The target is bacterial S-adenosylmethionine decarboxylase proenzyme.

Target sequence: MNRDPLFECEIKLGTHIIVDAWGCPQNLLNDKETIAYITREAVRVSGATLINLCVHRFSPHGITATATLAESHLAIHTWPEHGYLGMDLFFCGAGAPDWAAKYVILTSEASTIEIRELSRGMLPIR

Starting minibinder sequence: QLTNEELFEAFLKALNGDPEKERRFKRLLRKIAKENGFAAYPLDDGDSYLVFTQEVLKEAMIEFIKAN

Here is the predicted structure of the unmutated complex.
Amino acid sequence: MNRDPLFECEIKLGTHIIVDAWGCPQNLLNDKETIAYITREAVRVSGATLINLCVHRFSPHGITATATLAESHLAIHTWPEHGYLGMDLFFCGAGAPDWAAKYVILTSEASTIEIRELSRGMLPIR
Amino acid sequence: QLTNEELFEAFLKALNGDPEKERRFKRLLRKIAKENGFAAYPLDDGDSYLVFTQEVLKEAMIEFIKAN
């Protein structure tokens, strides 16, 4: 198992942070303007460059916010009926994706959080 | 009493863009989460998994701010 060339390389193309947040206030999760604000601020505090932000509120409830960044993306999806916010950030190169995640977690008022940080695009030394 | 926005700004100031301080904060958050009975898998070189509460996050941020 050791000595696999793919596992000897420490070059990664990106970092993927995946957040499942539970127990958020339902009115917060269904407020398009609040979710848009939180998304923009998360991008700002991460130091990323925002290219485009799309925010859509579904009927009867739920919001999707997707931000295209020079550094890749940040996406938020809410299920107000379950008190749930799902977020993923994929950053390549410079930037502080972890700070964006912590900002969203804090400001969404989630009670319980699961977070994963994954290395993506691992390049082997050949 | 700090709002969530004010707490976050104080936390960012304490980090001061220092990768070593960020690493220390991640260890602190894992430590407090484990002390409160939540799952915390070790941060290896690329992957990690952590469960915590809003209260654990705030506690970790406040403790970190006081220490830095």
């Amino acid at each position: 198992m050791n000595r696999d060339p793919l596992f000897e390389c420490e070059i990664k193309l990106g970092t993927h942070i995946i957040v499942d947040a539970w127990g958020c206030p339902q009115n917060l999760l269904n407020d398009k303007e609040t979710i848009a604000y939180i998304t923009r601020e998360a991008v700002r505090v991460s130091g990323a460059t925002l290219i485009n932000l799309c925010v859509h509120r579904f009927s009867p409830h739920g919001i999707t916010a997707t931000a295209t960044l020079a550094e890749s993306h940040l996406a938020i999806h809410t299920w107000p009926e379950h008190g749930y916010l799902g977020m993923d950030l994929f950053f390549c190169g410079a930037g502080a994706p972890d700070w964006a995640a912590k900002y969203v977690i804090l400001t969404s008022e989630a009670s319980t959080i699961e977070i994963r940080e994954l290395s993506r695009g691992m390049l082997p030394i050949r | 009493q700090l709002t969530n926005e004010e707490l976050f700004e104080a936390f960012l100031k304490a980090l001061n863009g220092d990768p070593e301080k960020e690493r220390r904060f991640k260890r602190l958050l894992r430590k407090i989460a484990k002390e409160n009975g939540f799952a915390a898998y070790p941060l290896d070189d690329g992957d990690s998994y952590l469960v915590f509460t809003q209260e654990v996050l705030k506690e970790a941020m406040i403790e970190f701010i006081k220490a830095n």

All structures and binding outcomes here are computed predictions, and none has been measured in an experiment.

The first step is D47S. The binder's Asp47 lies against target Leu118 and hydrogen-bonds to the backbone of Ser119. What happens to predicted binding with D47S is that it stays put. Serine keeps the Leu118 contact but loses the hydrogen bond, which suggests that this bond is dispensable here. The starting design remains the parent sequence, the best so far and the base for each new step.

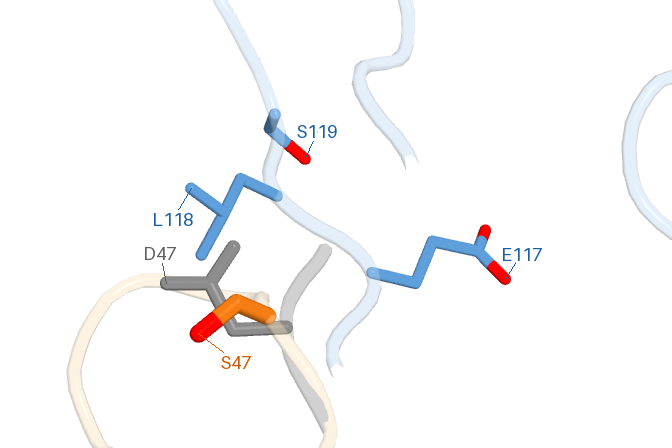
D47S beside target Leu118 and Ser119, with the old side chain in gray, the new one in orange and target residues in blue. Here and below, any dashes link polar atoms that lie close in one sampled model; the discussion ignores those that don't recur across predictions.

Next come N4D, F25H and L57M together. Binder Asn4 touches target Leu106 and hydrogen-bonds to its backbone, while Phe25 meets target Lys102 and Leu57 meets target Ile105. Applied to this binder, the combination is predicted to be detrimental to binding. Met57 reaches more of the target and His25 stays against Lys102, but Asp4 loses the hydrogen bond and nearby binder residues lose contacts. Aspartate's inability to donate that bond may contribute, though no substitution is isolated.

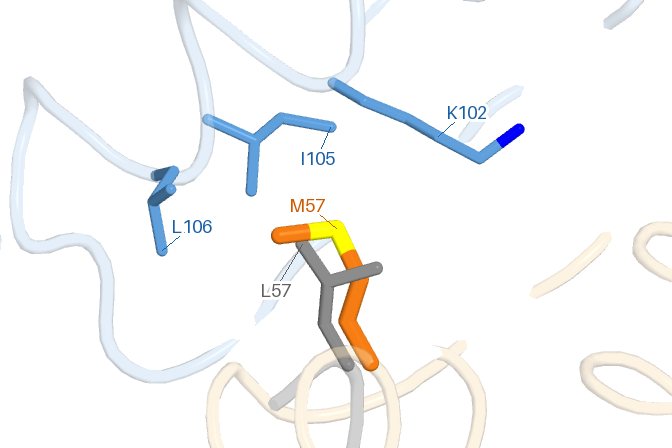
L57M with target Lys102, Ile105 and Leu106.

L7H changes a leucine in the binder's first helix that rests on target Leu106. Note that L7H is expected to weaken the complex. Histidine finds no lasting partner on the target, probably because its polar ring is a poor match for an aliphatic surface.

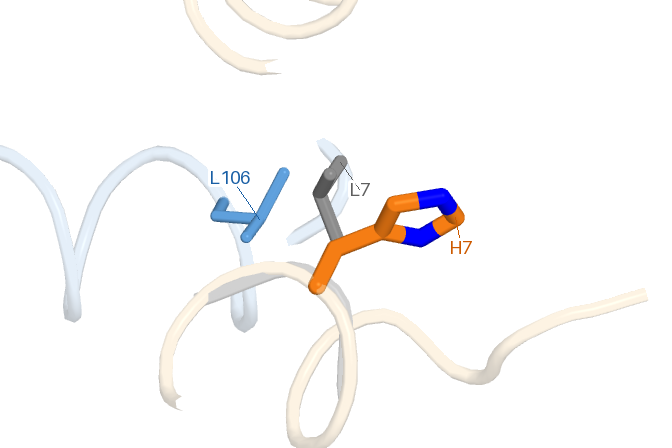
L7H with target Leu106.

The following step combines L12M, E22Y and F52P. Binder Leu12 touches target Val45 and Trp99, and Glu22 sits near the like-charged target Asp98. Phe52 contacts target Ile105 and Ile113 and pairs with the latter's backbone. Modelled binding under these substitutions is impaired. The binder docks differently, with Met12 disengaged, Tyr22 bonded to the backbone of target Ala110, and Pro52 at target Tyr103 and Thr107. Proline lacks a backbone NH, so disrupted strand pairing is a plausible cause.

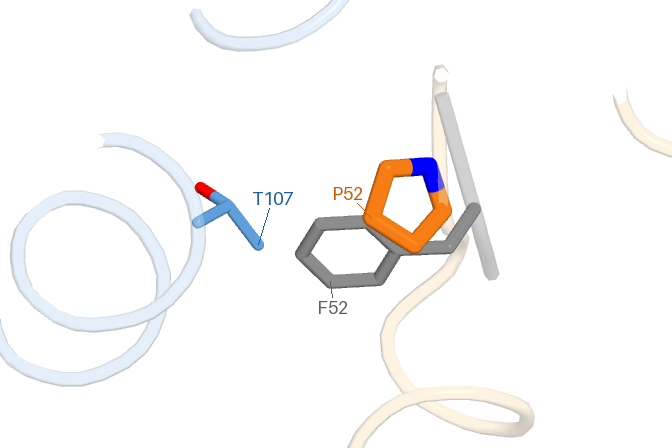
F52P near target Thr107, with the old binder laid onto the new pose.

E9D shortens a binder glutamate that forms a salt bridge with target Arg44. My guess from the model is that E9D leaves binding unchanged. Asp9 makes no stable contact with the target, so the bridge seems to add little, as is common for charge pairs that compete with water.

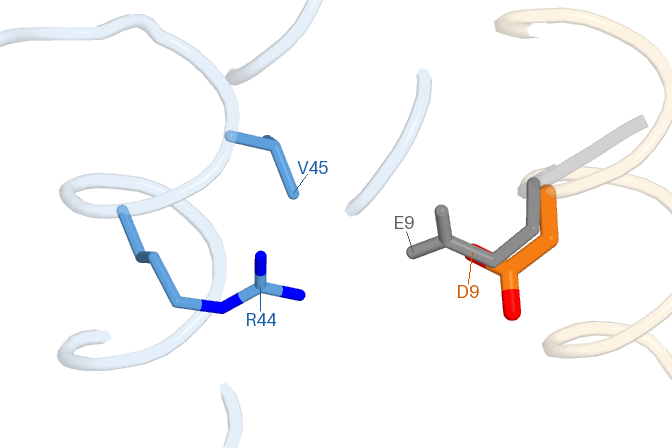
E9D with target Arg44 and Val45.

E22Q removes the charge from binder Glu22, the acid close to target Asp98. According to the prediction, this variant binds about as well as the parent sequence. Gln22 leans on target Trp99 and the like-charge pairing is gone, so any repulsion there is probably mild.

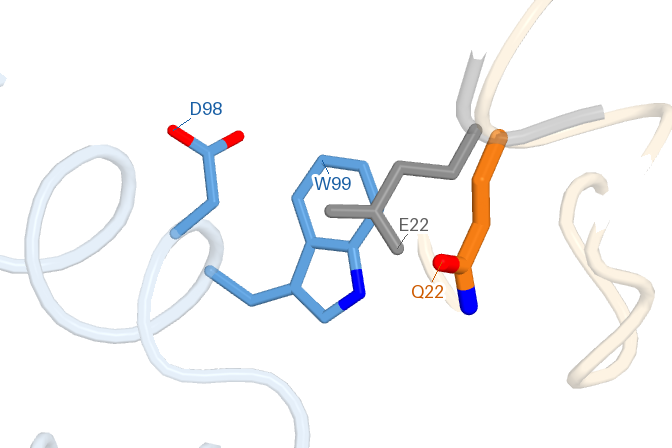
E22Q with target Asp98 and Trp99.

Q54M lies in the binder's third helix. Gln54 touches target Leu106 and Glu109, hydrogen-bonds to the Leu106 backbone, and pairs its own backbone with target Ser111. What happens to computed binding with Q54M is that it goes up. Methionine gives up the side-chain hydrogen bond, keeps the other contacts and adds target Ile105 and Ala110. A flexible nonpolar chain apparently suits this largely hydrophobic spot better than an amide does. This variant becomes the parent sequence.

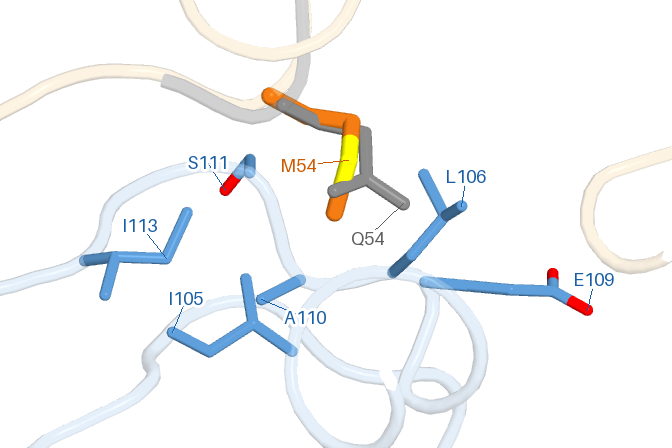
Q54M among target Ile105, Leu106, Glu109, Ala110 and Ser111.

E5Q, L7M and F8K all alter the first helix. Binder Glu5 hydrogen-bonds to target Tyr103, Leu7 touches target Leu106, and Phe8 nestles among target Val45, Trp99, Lys102, Tyr103 and Leu106. Applied together, they are predicted to be detrimental to binding. Gln5 and Met7 lose steady contact, Lys8 retains only Leu106, and binder Asn4 loses its hydrogen bond. Replacing a well-enclosed ring with a charge is a likely cost, although the other substitutions may share the blame.

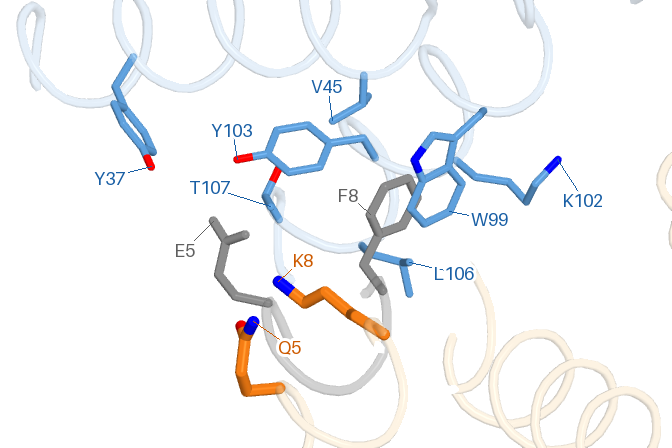
F8K and E5Q with target Val45, Trp99, Lys102, Tyr103 and Leu106.

Another step joins L7A, F8T and F52K. Binder Leu7 and Phe8 lie on the target helix bearing Leu106, while Phe52 spans target Ile105 and Ile113. Note that this set is expected to weaken the complex greatly. The binder can no longer be placed reliably, so no new contacts can be read. Removing large hydrophobic groups from both helix and strand may leave too little to anchor it.

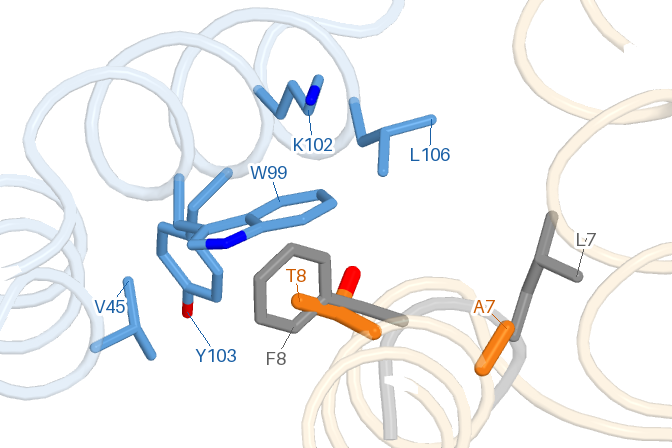
F8T and L7A with target Val45, Trp99, Tyr103 and Leu106.

S48G removes the side chain of binder Ser48, whose backbone pairs with target Glu117. Predicted binding under S48G is preserved. Glycine makes the same hydrogen bond, consistent with a position that works through its main chain. The parent sequence keeps serine.

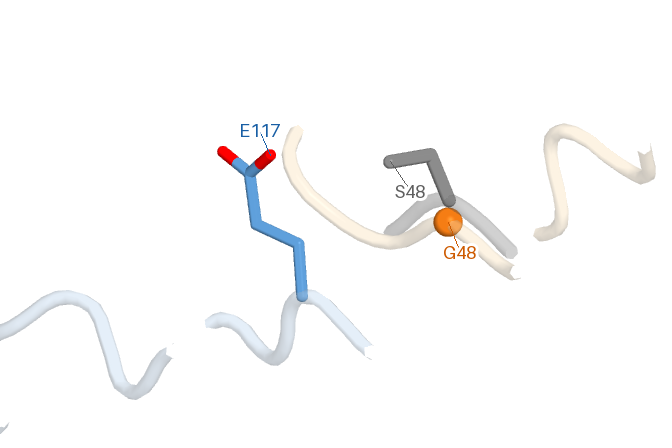
S48G opposite target Glu117.

F8L, L12Y and D47E come next. Binder Phe8 fills the site around target Trp99 and Tyr103, Leu12 touches that same tryptophan, and Asp47 meets target Leu118 and Ser119. My guess, going by the model, is that the trio weakens binding. Leu8 holds target Tyr103 and Leu106 but loses Val45, Trp99 and Lys102. Tyr12 adds target Val45 and a bond to the Trp99 backbone, while Glu47 loses the Ser119 bond. The gains may not make up for the smaller side chain at position 8.

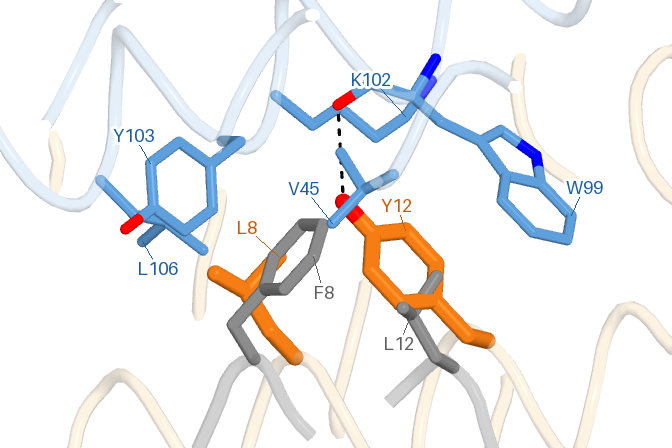
F8L and L12Y with target Val45, Trp99, Lys102, Tyr103 and Leu106.

F52L, M54R and K58S change a short stretch of the binder. Phe52 contacts target Ile105 and Ile113, Met54 lies among target Ile105, Leu106, Glu109 and Ala110, and Lys58 touches target Leu106. According to the prediction, this variant binds far worse than the parent sequence. No trustworthy arrangement of the complex emerges, so contacts cannot explain the result. One possibility is that a hydrophobic patch cannot tolerate both a new charge and smaller neighbours.

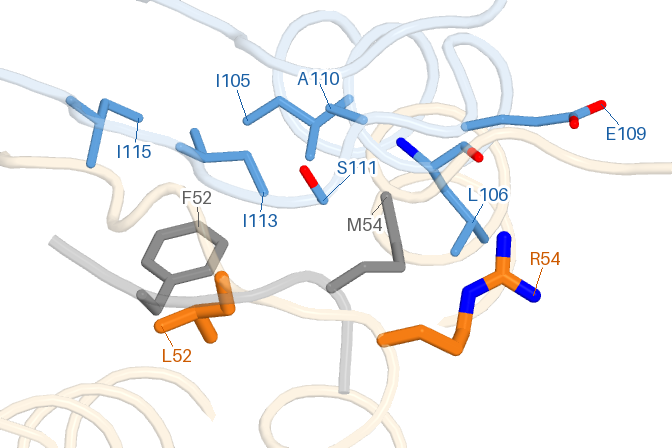
M54R and F52L near target Ile105, Leu106 and Ile113, with the variant laid onto the earlier design's pose.

K26R replaces a lysine in the binder's second helix that forms salt bridges with target Asp98 and Glu117. What happens to modelled binding is that it stays about level. Arginine keeps both bridges, so either positive residue appears to serve. The parent sequence is unchanged.

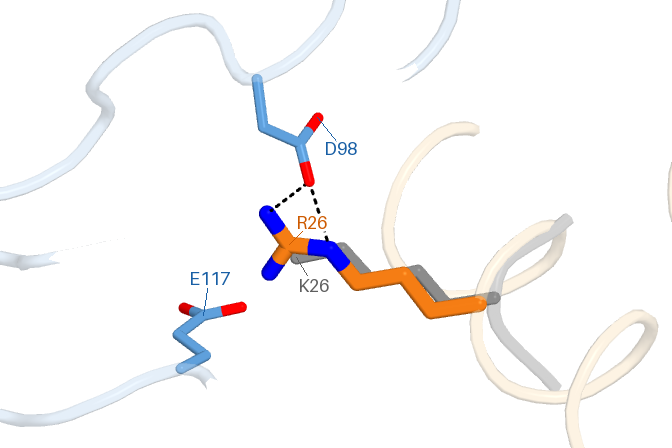
K26R with target Asp98 and Glu117.

K26R then returns alongside L50I and V51A. Binder Lys26 bridges the same target acids, Leu50 meets target Ile115 through both backbone and side chain, and Val51 rests on target Glu114. Applied to this binder, the set is predicted to be beneficial for binding. Arg26 bridges only Asp98, Ile50 keeps leucine's contacts, and Ala51 just grazes target Ile113 and Glu114. Binder Glu22 also no longer crowds Asp98. These contacts do not clearly explain the gain. Since K26R alone is neutral, the strand substitutions probably contribute, but their effects cannot be separated. All three enter the parent sequence, joining Q54M.

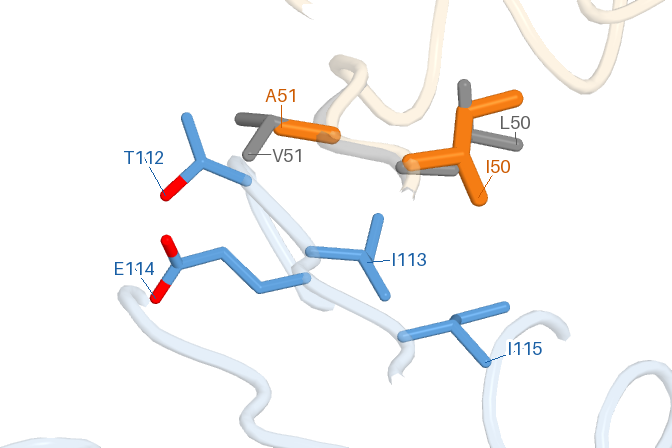
L50I and V51A along target Thr112, Ile113, Glu114 and Ile115.

The next step makes L12Y, D47S and S48T. Binder Leu12 touches target Trp99, Asp47 contacts target Leu118 and Ser119, and Ser48 pairs with target Glu117. Computed binding under these substitutions is impaired. Tyr12 and Thr48 keep the old contacts, Ser47 loses the Ser119 bond, and binder Glu22 is again near target Asp98. D47S alone is neutral in the starting design, so the cost may lie in the other substitutions or in the combination.

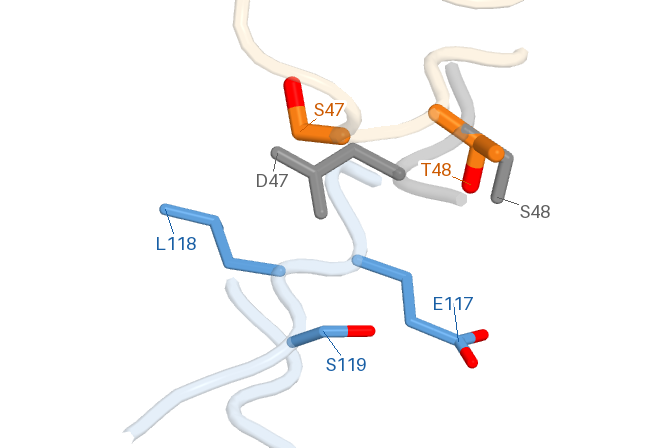
D47S and S48T with target Glu117, Leu118 and Ser119.

N4W replaces the binder asparagine that touches target Leu106 and hydrogen-bonds to its backbone. Note that N4W is expected to weaken the complex. Tryptophan lies against target Tyr103 and Thr107 instead, the backbone bond disappears, and binder Glu5 loses its hold on Tyr103. The bulky ring seems to displace polar interactions worth more than its own packing.

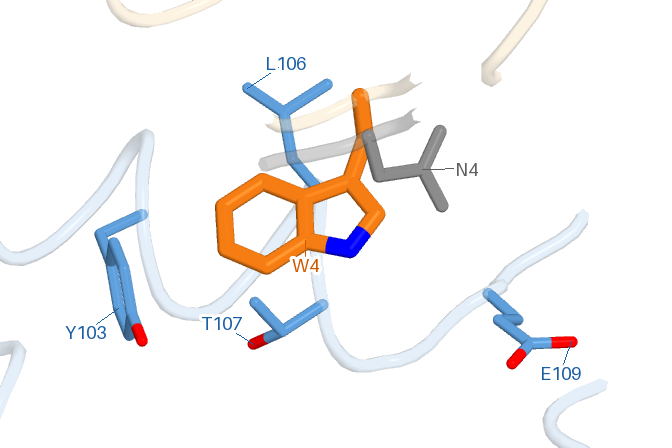
N4W with target Tyr103, Leu106 and Thr107.

F8Y, A51E and M54F are made together. Binder Phe8 occupies the site around target Trp99 and Tyr103, Ala51 skims target Ile113 and Glu114, and Met54 reaches target Ile105, Leu106, Glu109 and Ala110. My guess from the prediction is that they weaken binding severely. Tyr8 keeps the ring's contacts and adds a bond to the Trp99 backbone. Glu51, however, brings a negative charge beside Glu114, and Phe54 touches only target Leu106 and Ser111. Repulsion and a poorly fitting ring at position 54 are plausible causes, though tyrosine is not cleared.

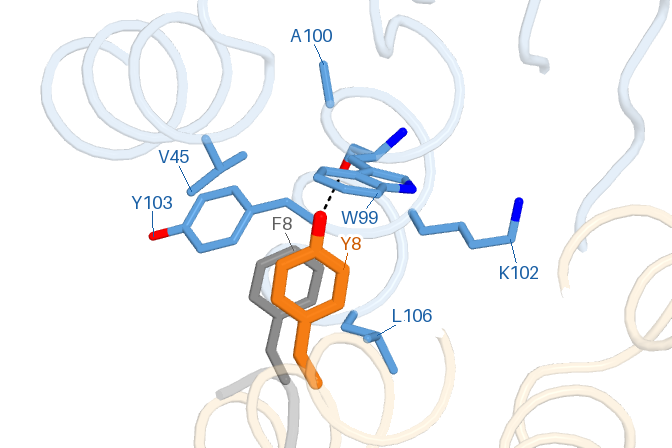
F8Y among target Val45, Trp99, Lys102, Tyr103 and Leu106.

A further step combines F25Y, S48Q and M61S. Binder Phe25 touches target Lys102, Ser48 pairs with target Glu117, and Met61 lies against target Lys102 and Leu106. According to the prediction, the variant binds much like the parent sequence. Tyr25 and Ser61 both hydrogen-bond to Lys102, Tyr25 also meets target Trp99, and Gln48 keeps the backbone pairing. The new polar contacts may offset the lost packing. These substitutions are not carried forward.

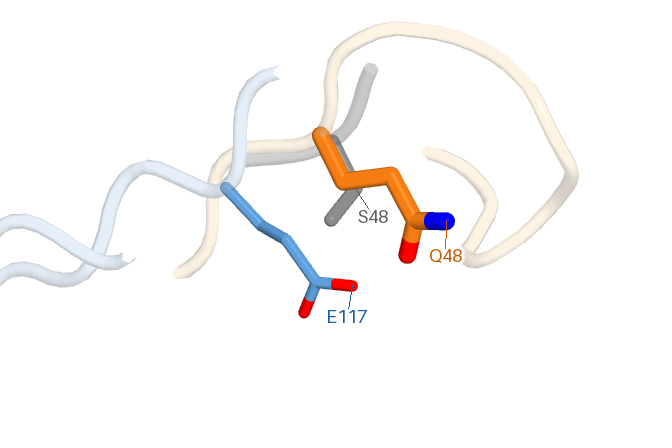
S48Q opposite target Glu117.

The best design overall carries K26R, L50I, V51A and Q54M. It is predicted to bind better than the starting design, and its interface is modelled with confidence.

Final sequence: QLTNEELFEAFLKALNGDPEKERRFRRLLRKIAKENGFAAYPLDDGDSYIAFTMEVLKEAMIEFIKAN

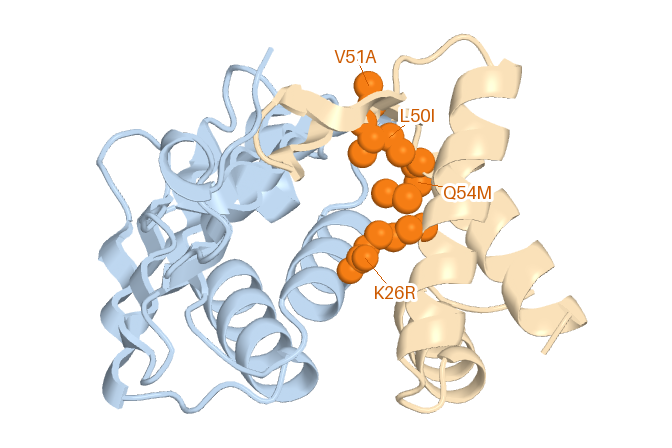
The whole final complex, with the target in pale blue, the binder in pale orange and the side chains that differ from the start as orange spheres.

For this target, the predictions favor a binder that covers the helix from Trp99 to Leu106 with hydrophobic side chains and pairs its backbone along the strand from Ser111 to Glu117. In the binder's first helix, that means phenylalanine at position 8, leucine at 7 and a small hydrogen-bond donor such as asparagine at 4. At position 54, flexible, nonpolar methionine gives the only predicted gain traceable to a single substitution. In the binder's strand, the favored set is Ile50, Ala51 and Phe52, though these positions change only in combinations.

Binder position 26 accepts lysine or arginine opposite target Asp98, and positions 9, 22, 47 and 48 each tolerate the single substitution tried there. The predictions argue against histidine at 7 and tryptophan at 4. With less certainty, because the evidence comes from grouped substitutions, they also disfavor a smaller or charged residue at 8, proline or any other tested replacement of the ring at 52, arginine or phenylalanine at 54, tyrosine at 12, and an acid at 51 facing target Glu114.